# Recognizing exposed strands and loops on a Gp138 N-terminal domain

A site that mixes exposed backbone, hydrophobic side chains and scattered charges poses a chemical problem: a binder must cover the nonpolar surface while supplying partners for the polar groups it takes out of water. Here that site lay on the phage protein Gp138 N-terminal domain-containing protein of Domibacillus aminovorans, and the binder was a helical miniprotein of 66 residues.

Target sequence: MAEDTNFFVRYAEEIGAQIHVAAPARVVSVYGTTSADVQTLYKTEEDDGHFIQAVPILKHVGLVSEGDVVYVSFADRPLDHMNGNKSFVPEFSGRHRVIDGVIIGVFPS

Starting binder: LSSRVRRRIIRLGRRAIRSPKASRYLREMAKIRKENPGVSPRDMRRIQRAIYDDDERELLRIVRAL

Here is the predicted structure of the unmutated complex.
């Protein structure tokens, strides 16, 4: 039916909006070479981009500075229990959440 | 961590939960963290996760343990 089809399309759009893959973000604060606070560059009329605290920085990326634009990959599962090369059970549920971002690169300045 | 700082973090967290202006409150929380280096980045990440989950009980539990 047309009403059921519209519901399915809306439901699929809501699911897609909750799956975060990657986004460019501005560096707001840095904590040595290991993490930074960032704000994603995407926004809506009603909300600023996501502000994400203490986002890990991959080793090869190196030094980032306030004002840099970085690329943030949002992990499939939470990384909080990661410890070296050991297997782990994710502490929290959820997939592709903005809180589970990792800085994988820096855009040219 | 002083009781005044804890209360300020809790107030900001409560306002951030279900708010369209959550990023504003989280930025203010980050300033408080910079002024209070005893609050680890991991603790702030766990607080932020509770806020994104709309989980006030978890927010209070984490902050009260700092």
């Amino acid at each position: 039916m047309a009403e059921d089809t519209n519901f399915f399309v809306r439901y699929a759009e809501e699911i897609g909006a909750q799956i975060h893959v990657a986004a460019p973000a501005r560096v707001v604060s840095v904590y040595g070479t290991t993490s930074a606070d960032v704000q994603t560059l995407y926004k809506t009329e009603e909300d600023d981009g996501h502000f994400i605290q203490a986002v890990p920085i991959l080793k090869h990326v190196g030094l980032v500075s306030e004002g840099d634009v970085v690329y943030v990959s949002f992990a499939d599962r939470p990384l909080d229990h990661m410890n070296g090369n050991k297997s782990f059970v994710p502490e929290f549920s959820g997939r592709h959440r903005v809180i589970d971002g990792v800085i994988i690169g820096v855009f040219p300045s | 961590l002083s009781s005044r700082v804890r209360r300020r973090i809790i107030r900001l967290g409560r306002r951030a939960i279900r708010s369209p202006k959550a990023s504003r409150y989280l930025r203010e929380m980050a300033k408080i963290r910079k002024e209070n280096p005893g609050v680890s980045p991991r603790d702030m990440r766990r607080i932020q996760r509770a806020i994104y989950d709309d989980d006030e009980r978890e927010l209070l539990r984490i902050v009260r343990a700092l």

All structures and binding effects were computed, not measured. Each trial mutated the best design so far and was compared with it.

Initially, the binder's helix 2 lay against target F51 through L26, R27 and A30. Its helix 3 covered target I52, V98 and I99 and reached the surrounding charges.

## The F51–Q53 backbone and its flanks

Trial 1 combined K21E and Q48R, and predicted binding suffered. Binder position 21, in a loop, made no lasting contact either way. On helix 3, Q48 had hydrogen-bonded to the backbone of target F51 and Q53. Arginine reached the Q53 and I99 backbone instead, and binder Y52 also lost its bond to F51. The longer side chain may have disturbed this network, though K21E could have contributed.

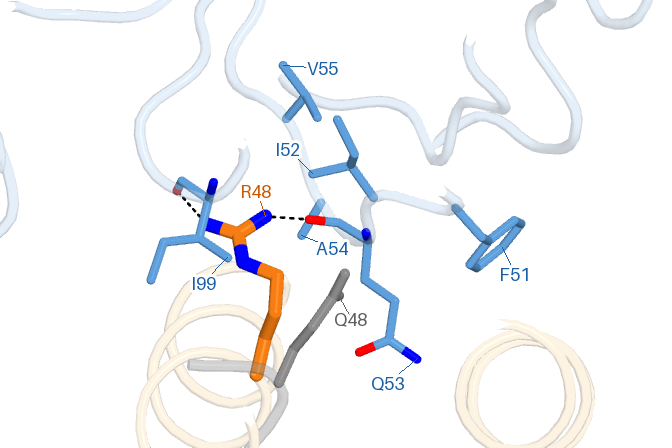
Q48R near target F51, I52, Q53 and I99, with the old side chain gray, the new one orange and target residues blue. Only one of the repeated predictions is pictured each time, with dashes for its possible hydrogen bonds; the text goes by what most predictions agree on, which may be fewer bonds.

In trial 2, the interaction of the S23H, K34S and D53Y variant lost predicted strength. Binder S23 had bonded to the backbone of target G49 and F51, while K34 and D53 had formed salt bridges with target E66 and R97. The variant could not be placed reliably, so the cost of removing those charges could not be separated from that of the bulkier histidine.

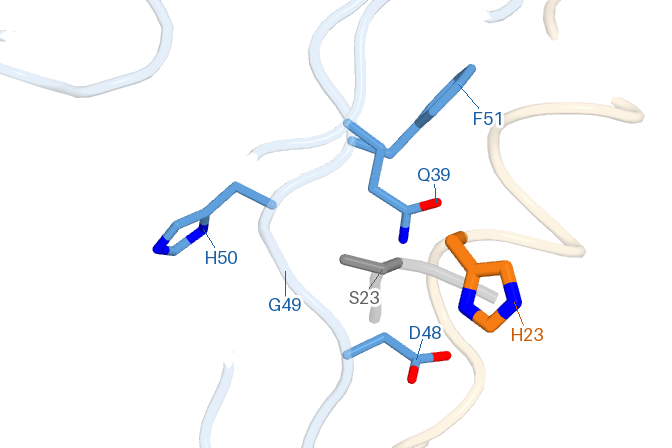
S23H near target G49, H50 and F51.

Trial 3 introduced A30K and K34R, which greatly weakened predicted binding. No dependable complex emerged. Arginine preserved the charge facing target E66, so the likelier difficulty was a long, charged lysine where a small alanine had rested against target F51.

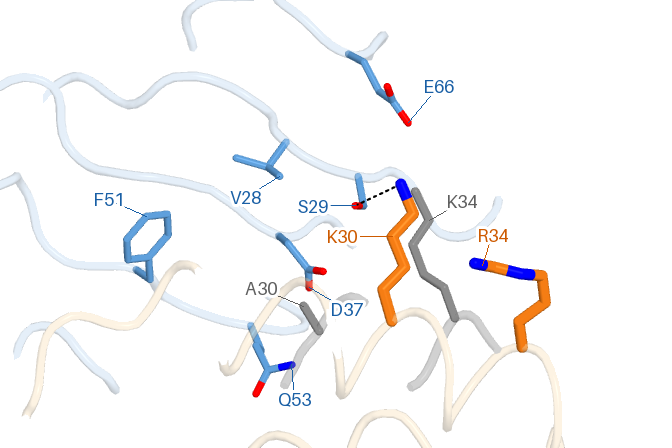
A30K and K34R near target D37, F51 and E66.

## Helix 3 and the acidic loops

With M44E and R49K applied in trial 4, binding was presumably reduced. Binder M44 had leaned on target Q53, while R49 had bridged target D80 and D100 and covered F92 and I99. The variant's position was uncertain, but lysine lacks the broad guanidinium group that lets arginine engage several partners, and glutamate is a poor substitute for methionine's nonpolar surface.

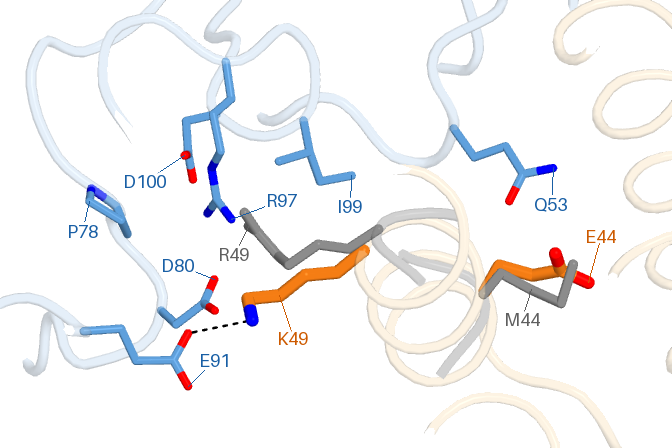
R49K and M44E near target Q53, D80, I99 and D100.

Trial 5 paired R45N with R49K and seemed, by prediction, to leave affinity lower. Binder R45 had bonded to the backbone of target A54 and I99, whereas the shorter asparagine reached only that of Q53. K49 kept target D80 and gained E91, but lost D100 and F92. Preserving charge apparently did not preserve recognition, although R49K was never tested alone.

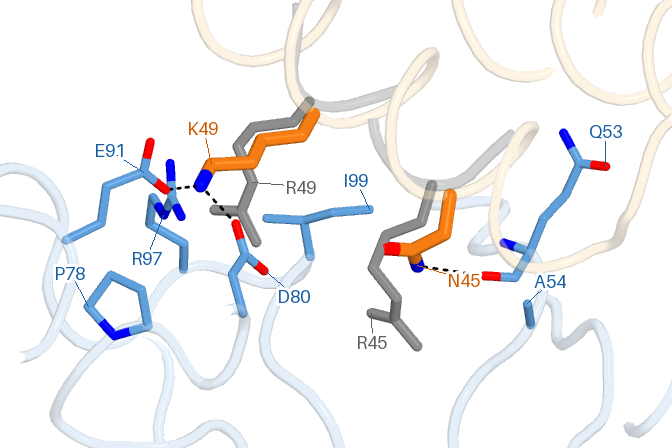
R49K and R45N near target Q53, A54, D80, E91 and I99.

In trial 6, the S23N, R46H and Q48F variant's predicted affinity decreased sharply. Its binding mode was unresolved. Phenylalanine could not donate the hydrogen bonds that Q48 had offered, and mostly neutral histidine was unlikely to replace R46's salt bridge to target E91. The effect of N23 could not be distinguished.

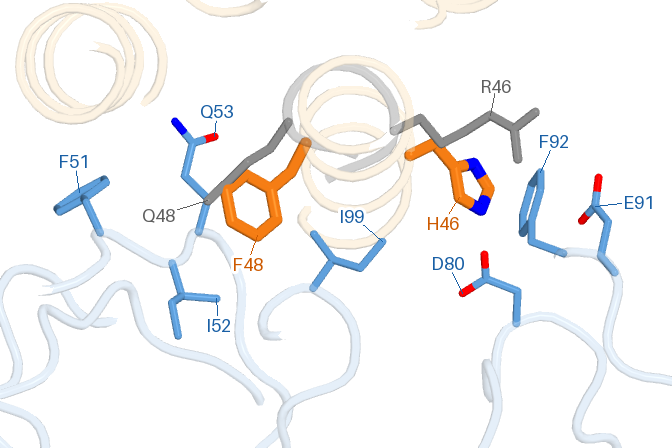
Q48F and R46H near target F51, Q53, E91 and I99.

Trial 7 brought K21R, K34S and Q48L, and modelled binding suffered. R21 gained a salt bridge to target D48, but S34 gave up the one to E66. L48 still touched target I52 and I99 while forfeiting glutamine's hydrogen bonds, suggesting that hydrophobic contact alone served this position poorly.

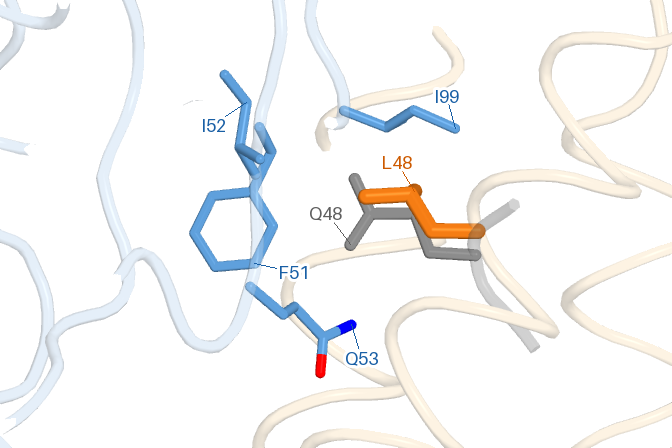
Q48L near target F51, I52, Q53 and I99.

## The strands around Y31 and F51

In trial 8, the interaction of the A22T, P41Y and R46N variant lost computed strength. Binder position 22 remained disengaged. Y41, on helix 3, lay against target Y31 and A54, where proline had only grazed A54. However, N46 lost target E91, and binder R33 and K34 lost Y31 and E66, respectively. These losses plausibly outweighed the new aromatic contact.

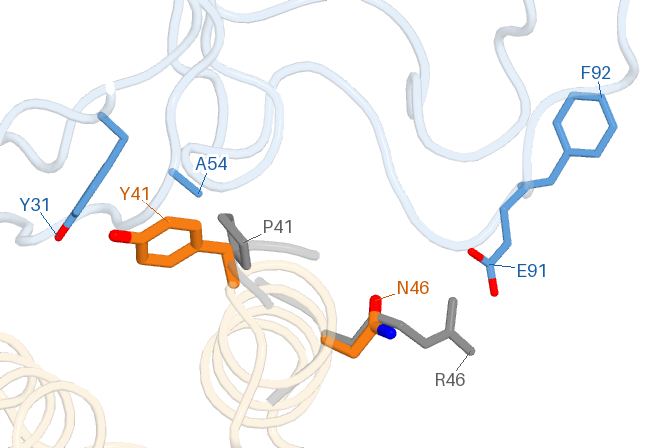
P41Y and R46N near target Y31, A54 and E91.

Trial 9 combined S23N, A30S and Q48N, which greatly strengthened predicted binding. N23 retained serine's bonds to the target backbone and added contact with H50 and F51. S30 stayed against F51, while its hydroxyl found target S29 and D37. N48 kept a hydrogen bond to target Q53 and contact with I99, but released F51 and I52, so glutamine's full network was evidently dispensable. Compact polar groups seemed to suit these positions, though no mutation could be credited individually. All three were carried forward.

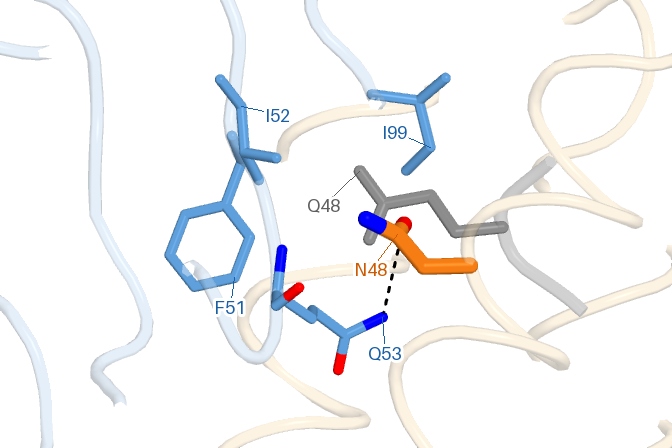
Q48N near target F51, I52, Q53 and I99.

With L26Y and R33E applied in trial 10, binding was presumably much reduced. Binder L26 had rested on target F51, and R33 by now bonded to target S29 and Y31 and paired with D37. No convincing arrangement was found for the variant. Glutamate may have been repelled by D37, and tyrosine may have crowded F51.

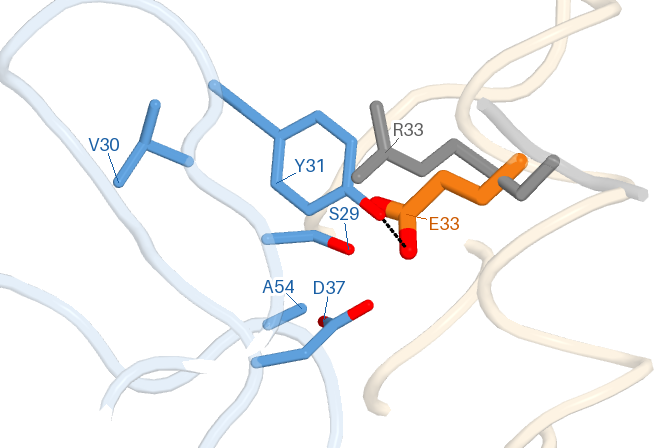
R33E near target S29, Y31 and D37.

Trial 11, with R33L and P41Y, appeared to leave predicted affinity far lower. L33 abandoned arginine's partners and merely brushed target Q53. Y41 touched target A54 in place of proline's contact with Y31. Binder R45 gained a salt bridge to target D100, yet this apparently failed to compensate for the contacts lost around Y31.

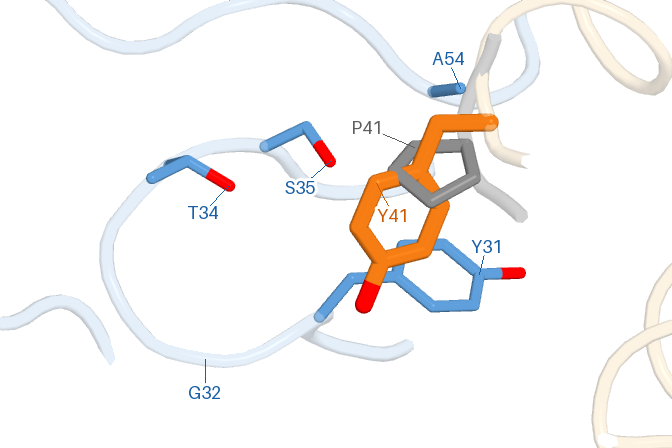
P41Y near target Y31 and A54.

In trial 12, the P41D and D54G variant's predicted affinity increased. D41 exchanged proline's contact with target Y31 for hydrogen bonds to T34 and S35, whose hydroxyls are natural partners for a carboxylate. Binder loop position 54 stayed clear of the target, although glycine could have acted through flexibility or charge. Binder K34 settled against Y31, and M29 and S30 engaged target Q53. R33 lost its hydrogen bonds and salt bridge, so those were not essential in this setting. Both mutations were kept.

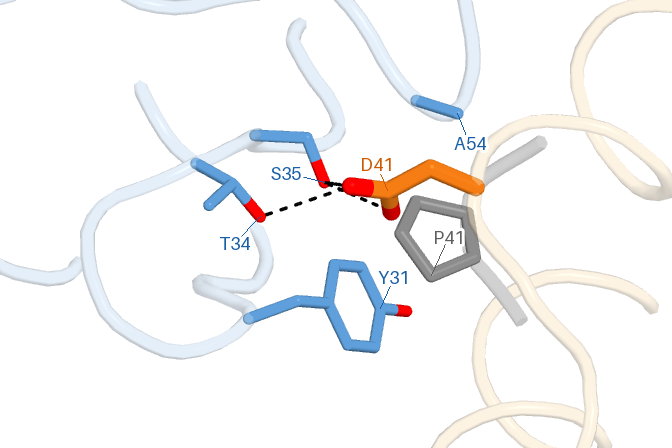
P41D near target Y31, T34 and S35.

## Helix 2 beside Q53 and F51

Trial 13 introduced E28K, M29L and E35K, and predicted binding was essentially unaffected. Both charge reversals fell at binder positions without persistent target contacts. L29 only skimmed target Q53, suggesting that methionine's closer contact mattered little. The mutations were not retained.

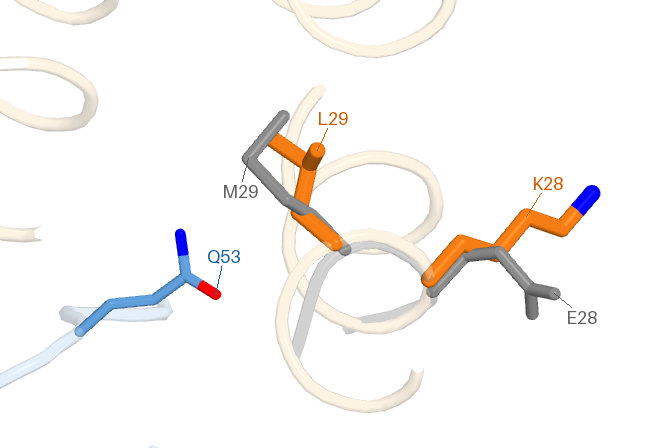
M29L and E28K near target Q53.

In trial 14, the interaction of the M29L, I32V and E35K variant roughly kept the predicted strength of the best design so far. Leucine here preserved the contact with target Q53, while binder positions 32 and 35 remained outside the interface. Binder K21 gained a bond to the backbone of target E46, and Y52 lost contact with target H50. Nothing was carried forward.

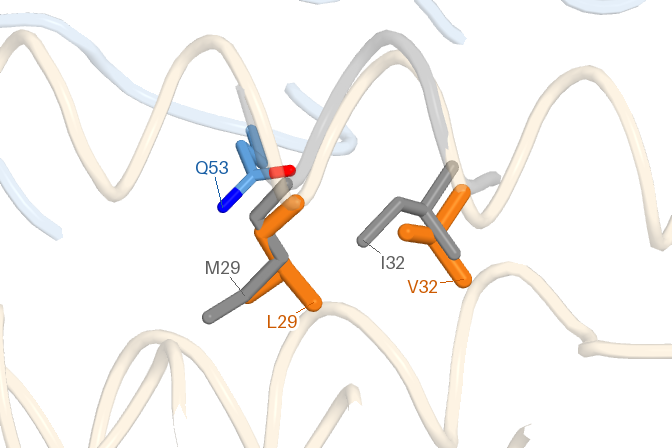
M29L and I32V near target Q53.

Trial 15 combined L26Y, S30H and R45F, which severely weakened modelled binding. The variant had no trustworthy placement. Rings replaced the smaller L26 and S30 beside target F51, and another replaced R45, which by then lay along target A54 and P56. Crowding was a plausible cause, consistent with the earlier variants bearing L26Y or A30K.

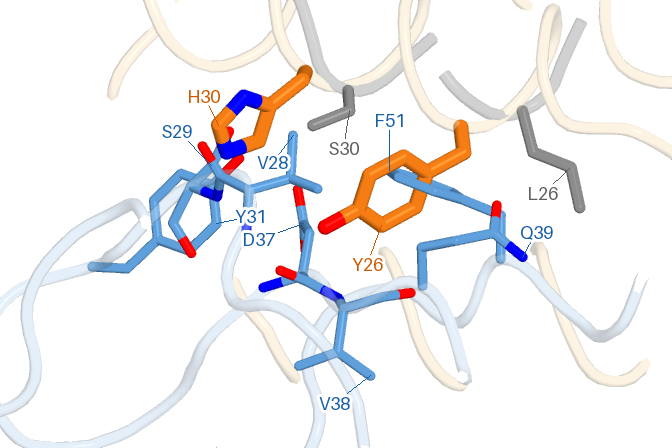
S30H and L26Y near target S29, D37 and F51, with the variant laid onto the earlier design's pose.

With A22M and M29L applied in trial 16, binding was presumably maintained. M22, like alanine, found no stable partner, and L29 still met target Q53. Binder S30 lost its backbone bond to Q53 without evident cost. The best design so far was left unchanged.

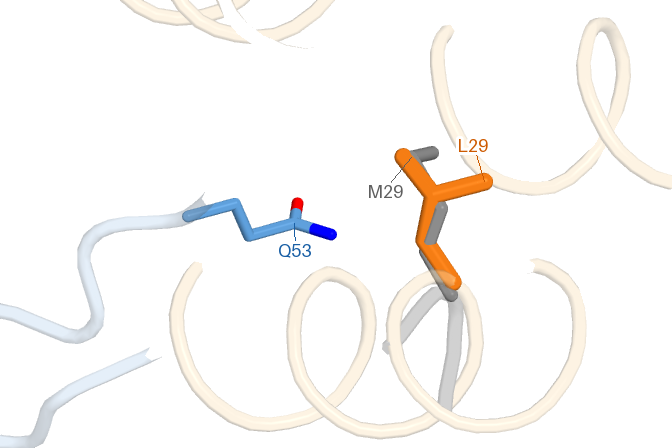
M29L near target Q53.

## The interface as a whole

The best design overall came from trial 12 and carried S23N, A30S, P41D, Q48N and D54G. Its predicted binding was far stronger than that of the start, and its interface was modelled with confidence.

Final binder: LSSRVRRRIIRLGRRAIRSPKANRYLREMSKIRKENPGVSDRDMRRINRAIYDGDERELLRIVRAL

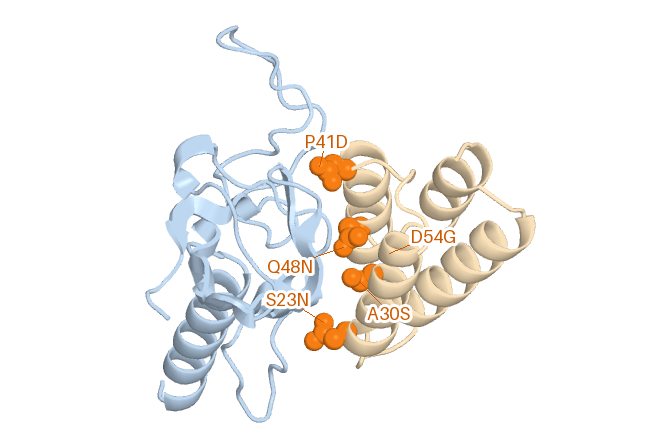
The final complex, with the target pale blue, the binder pale orange and side chains that differ from the start shown as orange spheres.

Since mutations always came in groups, preferences at single positions remained inferences. On helix 2, the predictions favored a close fit around target F51: a backbone-binding amide at binder position 23, leucine at 26 and a small hydroxyl at 30, with R33 and K34 covering target Y31 and K34 also reaching E66.

On helix 3, they favored a carboxylate at 41 for target T34 and S35, a short amide at 48 for Q53, and arginines at 45, 46 and 49 for the surface around A54 and the acidic loops. Binder Y52, never varied, covered target V98 and I99, and D53 paired with R97.

Binder positions 22, 28, 29, 32 and 35 tolerated some change. The predictions argued against bulk at 26 or 30, tyrosine at 41, nonpolar residues or arginine at 48, and replacing the interface arginines, even with lysine.